# Mutating a nanobody against a CoA pyrophosphatase

The target is a CoA pyrophosphatase from a Planctomycetota bacterium, possibly one domain of it: MSLPQPDELAARLRAHRAPEAHAPPARRSAVAAVLRTVDEGPEVLLMTRAQHAADPWSGQVSLPGGRRDPGDADLLATAIRETREEAGLDLGVEAELLCRLASVGARARGRVIDMDVTPFVFQVGEVSPAPGPEASELFWLPLARVATGEFDSEYRYERDGLVHRMPCWRFERRVIWGLTYGMLKGLLEVVLTSPRS

The binder starts as this 118-residue nanobody: EVQLVESGGGLVQPGGSLRLSCAASDYTISRYFMGWYRQAPGKGREFVAAIDDRGETDYADSVKGRFTISRDNSKNTVYLQMNSLRAEDTAVYYCAAANIWTDGLVYWGQGTQVTVSS

Computed backbone of the complex, before any changes:
Amino acid sequence: MSLPQPDELAARLRAHRAPEAHAPPARRSAVAAVLRTVDEGPEVLLMTRAQHAADPWSGQVSLPGGRRDPGDADLLATAIRETREEAGLDLGVEAELLCRLASVGARARGRVIDMDVTPFVFQVGEVSPAPGPEASELFWLPLARVATGEFDSEYRYERDGLVHRMPCWRFERRVIWGLTYGMLKGLLEVVLTSPRS
Amino acid sequence: EVQLVESGGGLVQPGGSLRLSCAASDYTISRYFMGWYRQAPGKGREFVAAIDDRGETDYADSVKGRFTISRDNSKNTVYLQMNSLRAEDTAVYYCAAANIWTDGLVYWGQGTQVTVSS
Repeated sequence: MSLPQPDELAARLRAHRAPEAHAPPARRSAVAAVLRTVDEGPEVLLMTRAQHAADPWSGQVSLPGGRRDPGDADLLATAIRETREEAGLDLGVEAELLCRLASVGARARGRVIDMDVTPFVFQVGEVSPAPGPEASELFWLPLARVATGEFDSEYRYERDGLVHRMPCWRFERRVIWGLTYGMLKGLLEVVLTSPRS
Repeated sequence: EVQLVESGGGLVQPGGSLRLSCAASDYTISRYFMGWYRQAPGKGREFVAAIDDRGETDYADSVKGRFTISRDNSKNTVYLQMNSLRAEDTAVYYCAAANIWTDGLVYWGQGTQVTVSS
């Protein structure tokens, strides 16, 4: 599949209207999908979360973001604050907000986690992101190449004696799966869906 | 490797109390959501209680008002205070740990038996 040209891509995102969550849980998080445009097309900023040697679940790839704090006026403020802390970008100054995407549930099996995550899409020009304490590195994922299927792969794990196979992208020795994969698929669906193609 | 080790189970009469502990070794659980699940013979594992990284709690309806989950991050330990125990609380109790970024993947303990019997 091919992505639309940059102006049309931005226009589709600006026009997008995600529904409000019905009866959202008390715990809420926000993330930022920060887009830049390079000669090869749009790229989204991702981070590898800080690694801990004794924890095999540390070091996951995610969008910048985190839980809402009491001082945040809304979830957009959460996404902006977390992105400044984790990636050194001031989205309130350096970016245009294009849209909010639909919230997704971050729920552990059986309710250990019960939280919604809301993605906000931003467009930036020239920026110099830098990892904060919560990020081991930052990188840009080329969305035009994602859309061709170039990085399509499987992430496999065992639970209850069964092997589960989850879709993912494998890019430069990184695995993008789970909530991050799902939220970025949602972004791609918005920009690839045209009223008239 | 992270291990979660439950303790404090045992045999108790109806109306009695027990306090379960779950200690993590070789890893700090302060950033994790922690929980307790239980499994009675021949049944699936059911949710009992959870406490998040900020101390906010959630309980199954069947245990509200009788059970209290708490955490002590300085001891890397989670507790389940179980009061007014009933025969239906008889189960193996499992400690669980999860992180928002693991998309539902959960560390499990090996379990501790609680038996409520007259």

Numbering runs sequentially along each chain, without an antibody scheme. All structures and outcomes here are computed predictions, not measurements.

The target's site combines charged residues (Arg27, Arg67, Arg111), a nonpolar stretch (Val112, Ile113, Met115) and aromatic rings (Trp57, Tyr157, Trp177). The nanobody meets it with three loops, CDR1 to CDR3, and part of its framework.

## Y27Q and Y107Q

What happens when glutamine replaces tyrosines in CDR1 and CDR3? The step is predicted to be neutral, so the starting design remains the running best. Binder residue 27 shifts from the target's Asp55 to Ala54 and Pro56. Gln107 still rests against target Trp57 but lacks the tyrosine's hydrogen bonds, which appear dispensable.

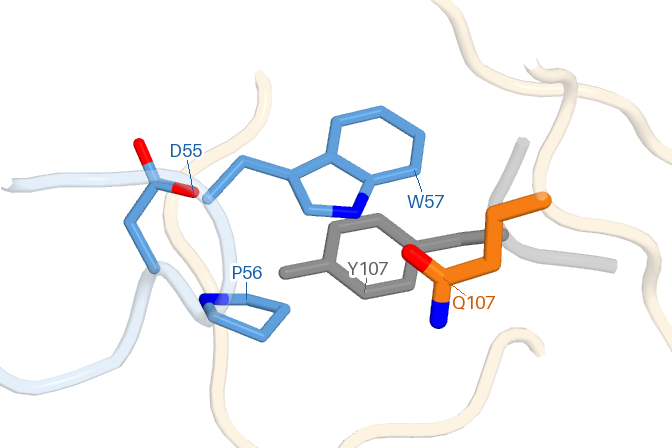
Y107Q beside target Asp55, Pro56 and Trp57, with the old side chain gray, the new one orange and target residues blue. Dashes in these pictures mark polar contacts in a single prediction; the description keeps to bonds found in a majority of the models.

## D52F, R54K and D103P

How do phenylalanine and lysine in CDR2 fare alongside proline in CDR3? Predicted binding is far weaker, with no reliable placement of the nanobody. Binder Asp52 had formed salt bridges with target Arg27 and Arg67, and binder Arg54 with target Asp69. Phenylalanine cannot pair charges, a plausible cause, though proline may also distort CDR3.

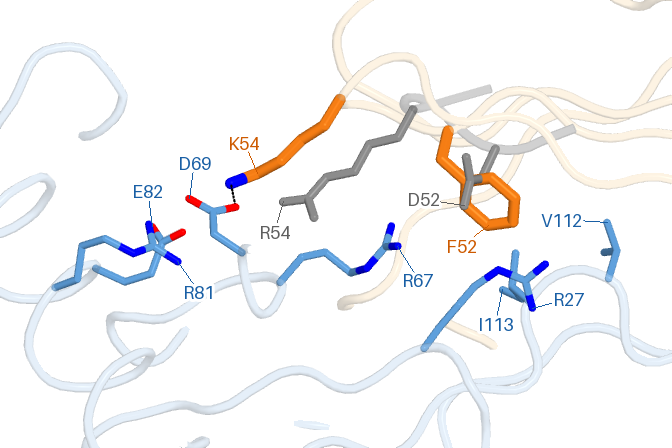
R54K and D52F with target Arg27, Arg67 and Asp69.

## N99Y, D103G and Y107Q

What if CDR3 takes tyrosine, glycine and glutamine together? Predicted affinity increases, making this the running best. Binder Tyr99 lies against target Trp57 and Gln60, whereas asparagine only grazed Ile113. Gly103 gives up packing with target Trp177 and Gly178, and Gln107 only brushes target Pro56 and Trp57. The new ring or a more flexible loop could be responsible.

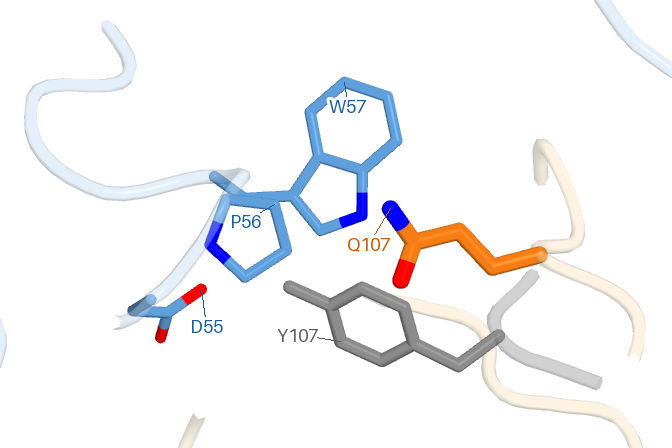
Y107Q near target Asp55, Pro56 and Trp57.

## A96M and V106E

Do methionine and glutamate near the ends of CDR3 matter? The modelled interaction is about as strong, and neither is kept. Binder Met96 fits against target Val112, which alanine scarcely reached. Glu106 trades contact with target Ala108 for salt bridges to Arg109 and Arg159, whose benefit may be offset by the cost of shedding water.

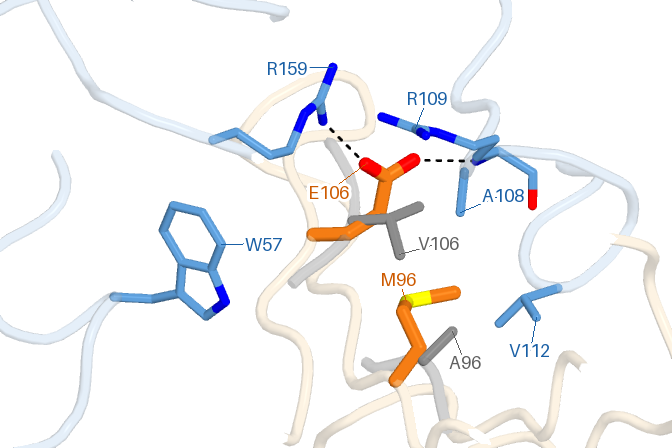
V106E and A96M with target Ala108, Arg109, Val112 and Arg159.

## D53E and V106I

What does an extra carbon at each position do? The pair is predicted to be beneficial and joins the running best. In CDR2, Glu53 preserves the salt bridge to target Arg67. In CDR3, Ile106 reaches beyond target Ala108 to Arg109 and Val112, and Trp101 gains a backbone hydrogen bond with target Leu179. Fuller packing is a reasonable explanation.

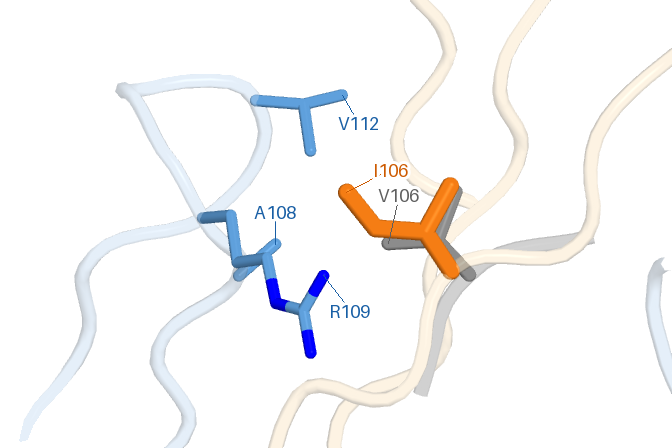
V106I beside target Ala108, Arg109 and Val112.

## Y32D, E53D and Y99N

What if two mutations are reversed while CDR1 gains an aspartate? Predicted affinity hardly moves, and the running best stands. Binder residue 32 lets go of target Asp55 and Trp57, residue 99 leaves target Trp57 and Gln60, and Asp53 retains its salt bridge. These contacts do not explain the tie, which cautions against crediting Tyr99 or Glu53 for the earlier gains.

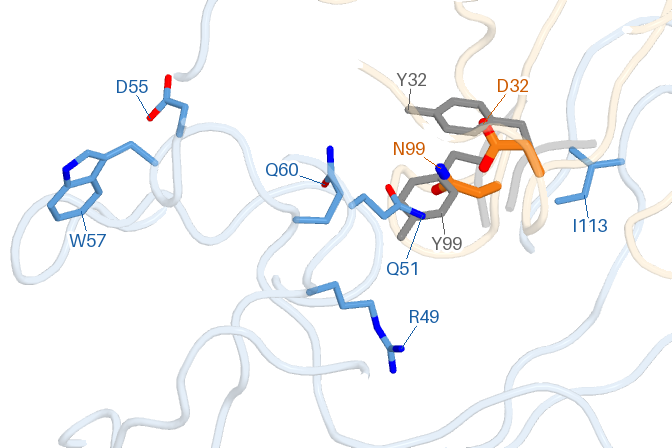
Y99N and Y32D with target Asp55, Trp57 and Gln60.

## D58N, A96V and A97F

How does removing a CDR2 charge while enlarging two CDR3 alanines play out? The modelled interaction gets weaker, and the step is dropped. Binder Asn58 loses the salt bridge to target Arg111, and Tyr59 its backbone hydrogen bond there. That may outweigh Phe97's new packing against target Pro56 and Trp57. Binder Val96 stays peripheral.

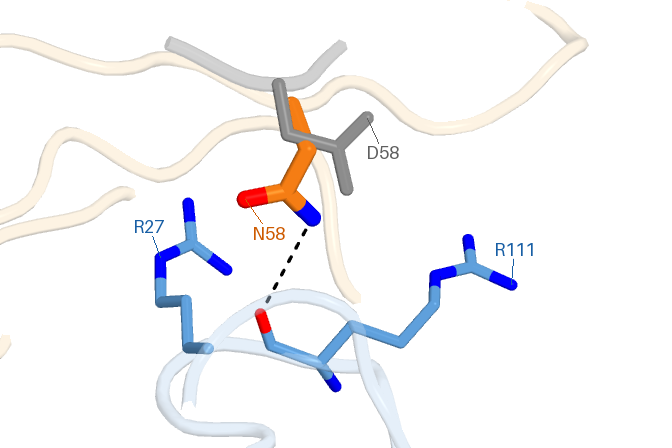
D58N with target Arg27 and Arg111.

## D58A and I106Q

What about alanine in CDR2 and glutamine in CDR3? Predicted affinity decreases sharply, so both are discarded. Binder residues 58 and 59 again lose their bonds to target Arg111, while polar Gln106 keeps only target Ala108. Since valine and glutamate fared alike at binder position 106, the missing Asp58 looks the likelier cause.

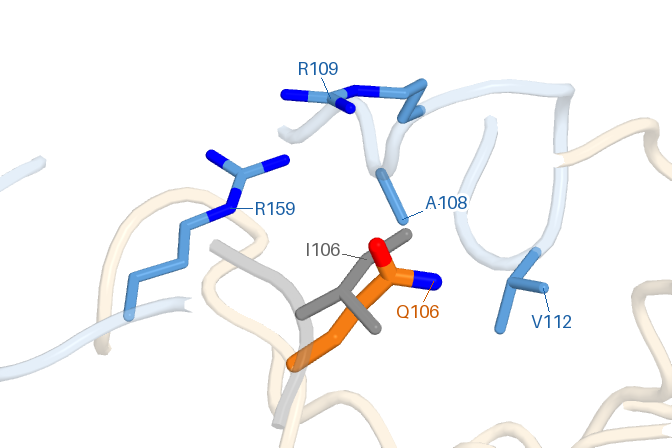
I106Q near target Ala108, Arg109 and Val112.

## F33G, Y59N and T102N

What comes of one mutation in each loop? The set is predicted to be strongly deleterious, gives no dependable complex, and is rejected. Binder Phe33 had covered target Arg27, Val112, Ile113 and Met115, a surface glycine would presumably leave bare. Changing Tyr59, by target Arg111, or Thr102, against target Trp57 and Trp177, may contribute.

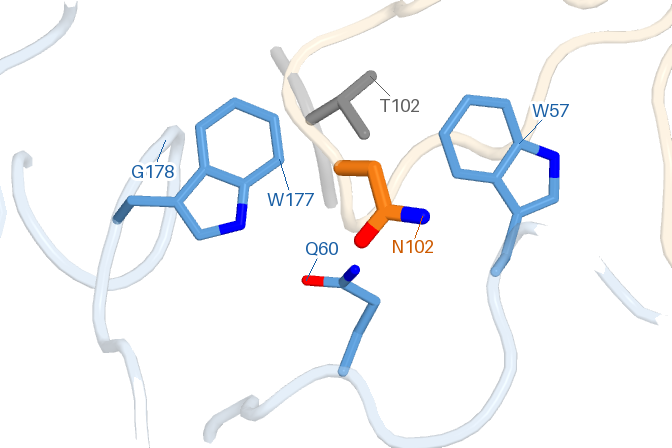
T102N with target Trp57, Gln60 and Trp177.

## R31Y, G35K and A97G

How do tyrosine and lysine in CDR1 combine with glycine in CDR3? Predicted binding is much weaker and the pose uncertain, so nothing carries forward. None of the original residues held the target firmly, leaving contacts little to explain. Binder Gly35 does border target Val112, where a lysine's charge may be unwelcome.

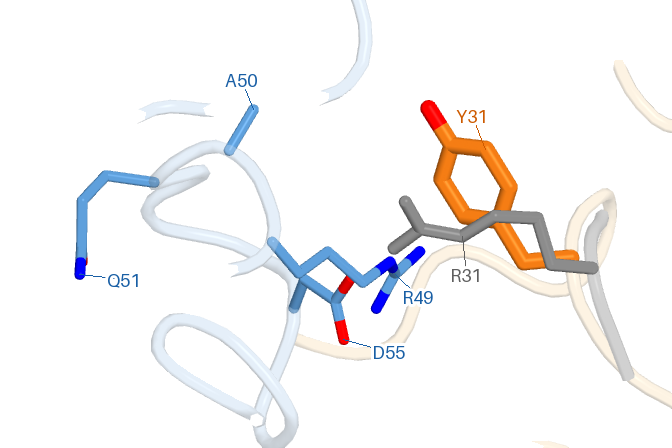
R31Y near target Arg49, Gln51 and Asp55.

## Y27T and D52E

What follows from a smaller CDR1 residue and a longer CDR2 acid? Predicted affinity falls steeply, no trustworthy pose emerges, and the pair is set aside. Binder Tyr27 had leaned on target Asp55, but its earlier replacement was tolerated. Suspicion therefore falls on Asp52, whose pairing with target Arg27 and Arg67 may depend on length as well as charge.

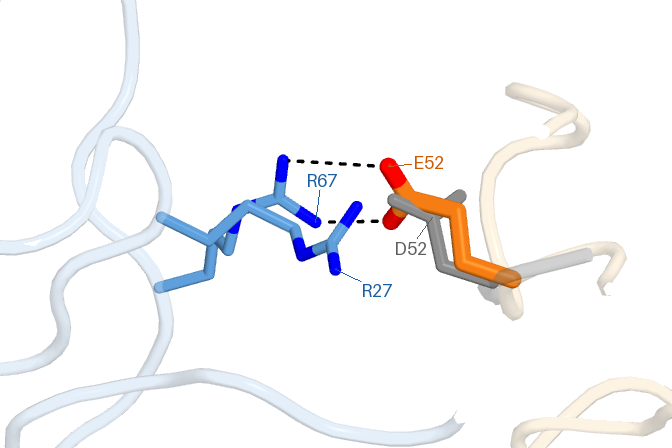
D52E with target Arg27 and Arg67.

## R54L, Y99D and T102I

What if CDR2 takes leucine, and CDR3 aspartate and isoleucine? The modelled interaction gets far weaker, with no settled arrangement, and the running best stays. Leucine cannot reproduce binder Arg54's salt bridge to target Asp69. The other mutations alter side chains that lay against target Trp57, so the blame may be shared.

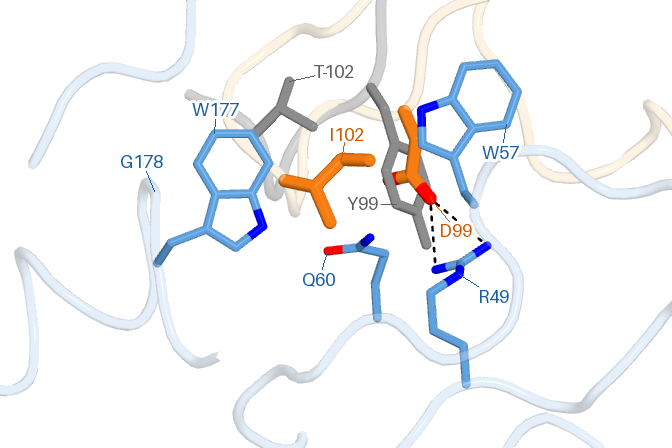
T102I and Y99D with target Trp57, Gln60 and Trp177.

## G35R and G104R

How do arginines fare in place of CDR1 and CDR3 glycines? They are predicted to be severely deleterious, leave the pose unresolved, and are not kept. Binder Gly35 had skimmed target Val112, and Gly104 the target's Ala106, Arg107, Ala108 and Ile113. Long, positive side chains probably lack room beside this arginine-rich segment.

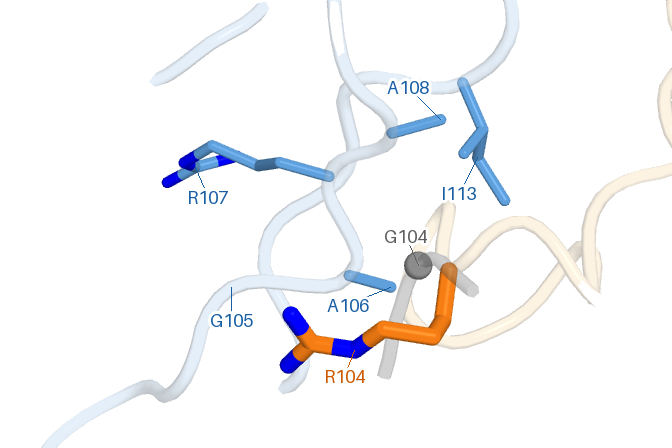
G104R overlaid on the earlier design's pose, with target Ala106, Arg107, Ala108 and Ile113.

## G35I, L105F and I106L

What do nonpolar swaps in CDR1 and CDR3 bring? Predicted binding is weaker, so the running best holds. Binder Ile35 now presses on target Val112, but binder Phe33, Ala50 and Leu106 all lose that contact, suggesting crowding. Leu106 also leaves target Ala108 and Arg109, while Phe105 keeps leucine's partners, target Tyr157 and Trp177.

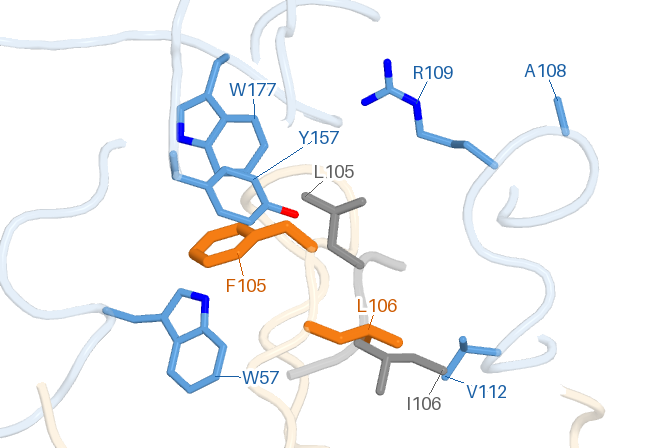
L105F and I106L with target Ala108, Val112, Tyr157 and Trp177.

## D52H, E56R and Y99K

What if CDR2 and CDR3 become more basic? Predicted affinity decreases greatly, and the step is discarded. The nanobody docks differently, with Arg56 at target Asp152, His52 grazing target Ser153 and Glu154, and Lys99 lacking a steady partner. Losing the acids that faced target Arg27 and Arg67 plausibly unseats it.

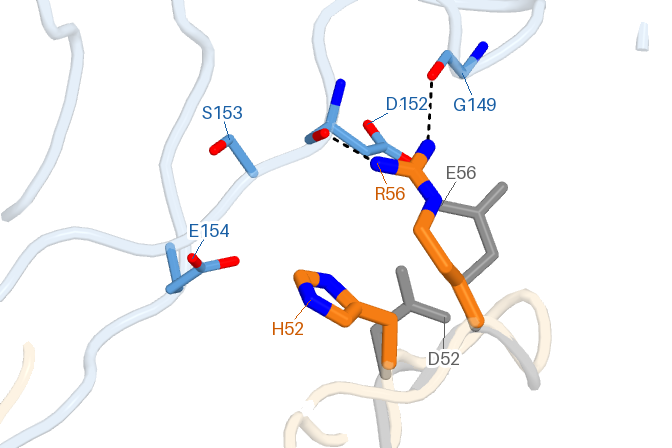
D52H and E56R near target Asp152, Ser153 and Glu154, with the earlier binder overlaid on the variant's pose.

## Y27S, Y32F and I100V

What does trimming side chains in CDR1 and CDR3 do? The modelled interaction gets stronger, and all three mutations are kept. Binder Ser27 largely withdraws from target Asp55, and Phe32 drops its hydrogen bond there while staying against target Trp57. Val100 keeps target Met115 and exchanges Val117 for Ala106. A snugger nonpolar fit is possible, but no mutation is isolated.

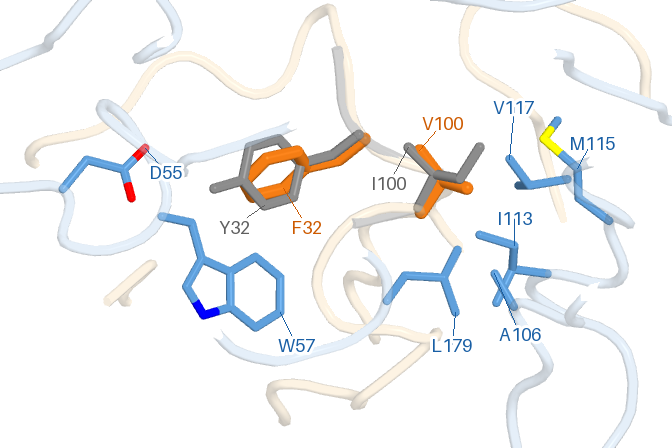
I100V and Y32F with target Asp55, Trp57, Ala106 and Met115.

## What this target wants

The best design overall carries Y27S, Y32F, D53E, N99Y, I100V, D103G, V106I and Y107Q: EVQLVESGGGLVQPGGSLRLSCAASDSTISRFFMGWYRQAPGKGREFVAAIDERGETDYADSVKGRFTISRDNSKNTVYLQMNSLRAEDTAVYYCAAAYVWTGGLIQWGQGTQVTVSS

Its predicted binding is far stronger than the starting design's, though confidence in the modelled interface is only moderate.

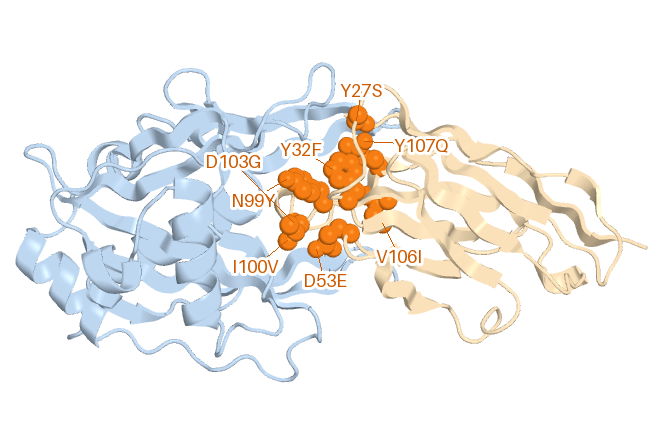
The final complex, with the target pale blue, the binder pale orange and mutated side chains as orange spheres.

The predictions favor an acidic CDR2. Binder Asp52, Glu53 and Glu56 gather at the target's Arg27 and Arg67 patch, Asp58 pairs with target Arg111, and the basic Arg54 complements target Asp69.

They also favor nonpolar cover for target Val112, Ile113 and Met115, supplied by binder Phe33, Tyr37, Val100 and Ile106. Binder Phe32, Tyr99, Thr102 and Leu105 line the target's aromatic rings. Binder Trp101 is extensively engaged, though never varied, while hydrogen bonds to target Asp55 appear optional.

The changes to avoid, all judged in combinations, are replacing binder Asp52 (even with glutamate), neutralizing Asp58, stripping the ring from Phe33, and adding bulk at Gly35 or Gly104.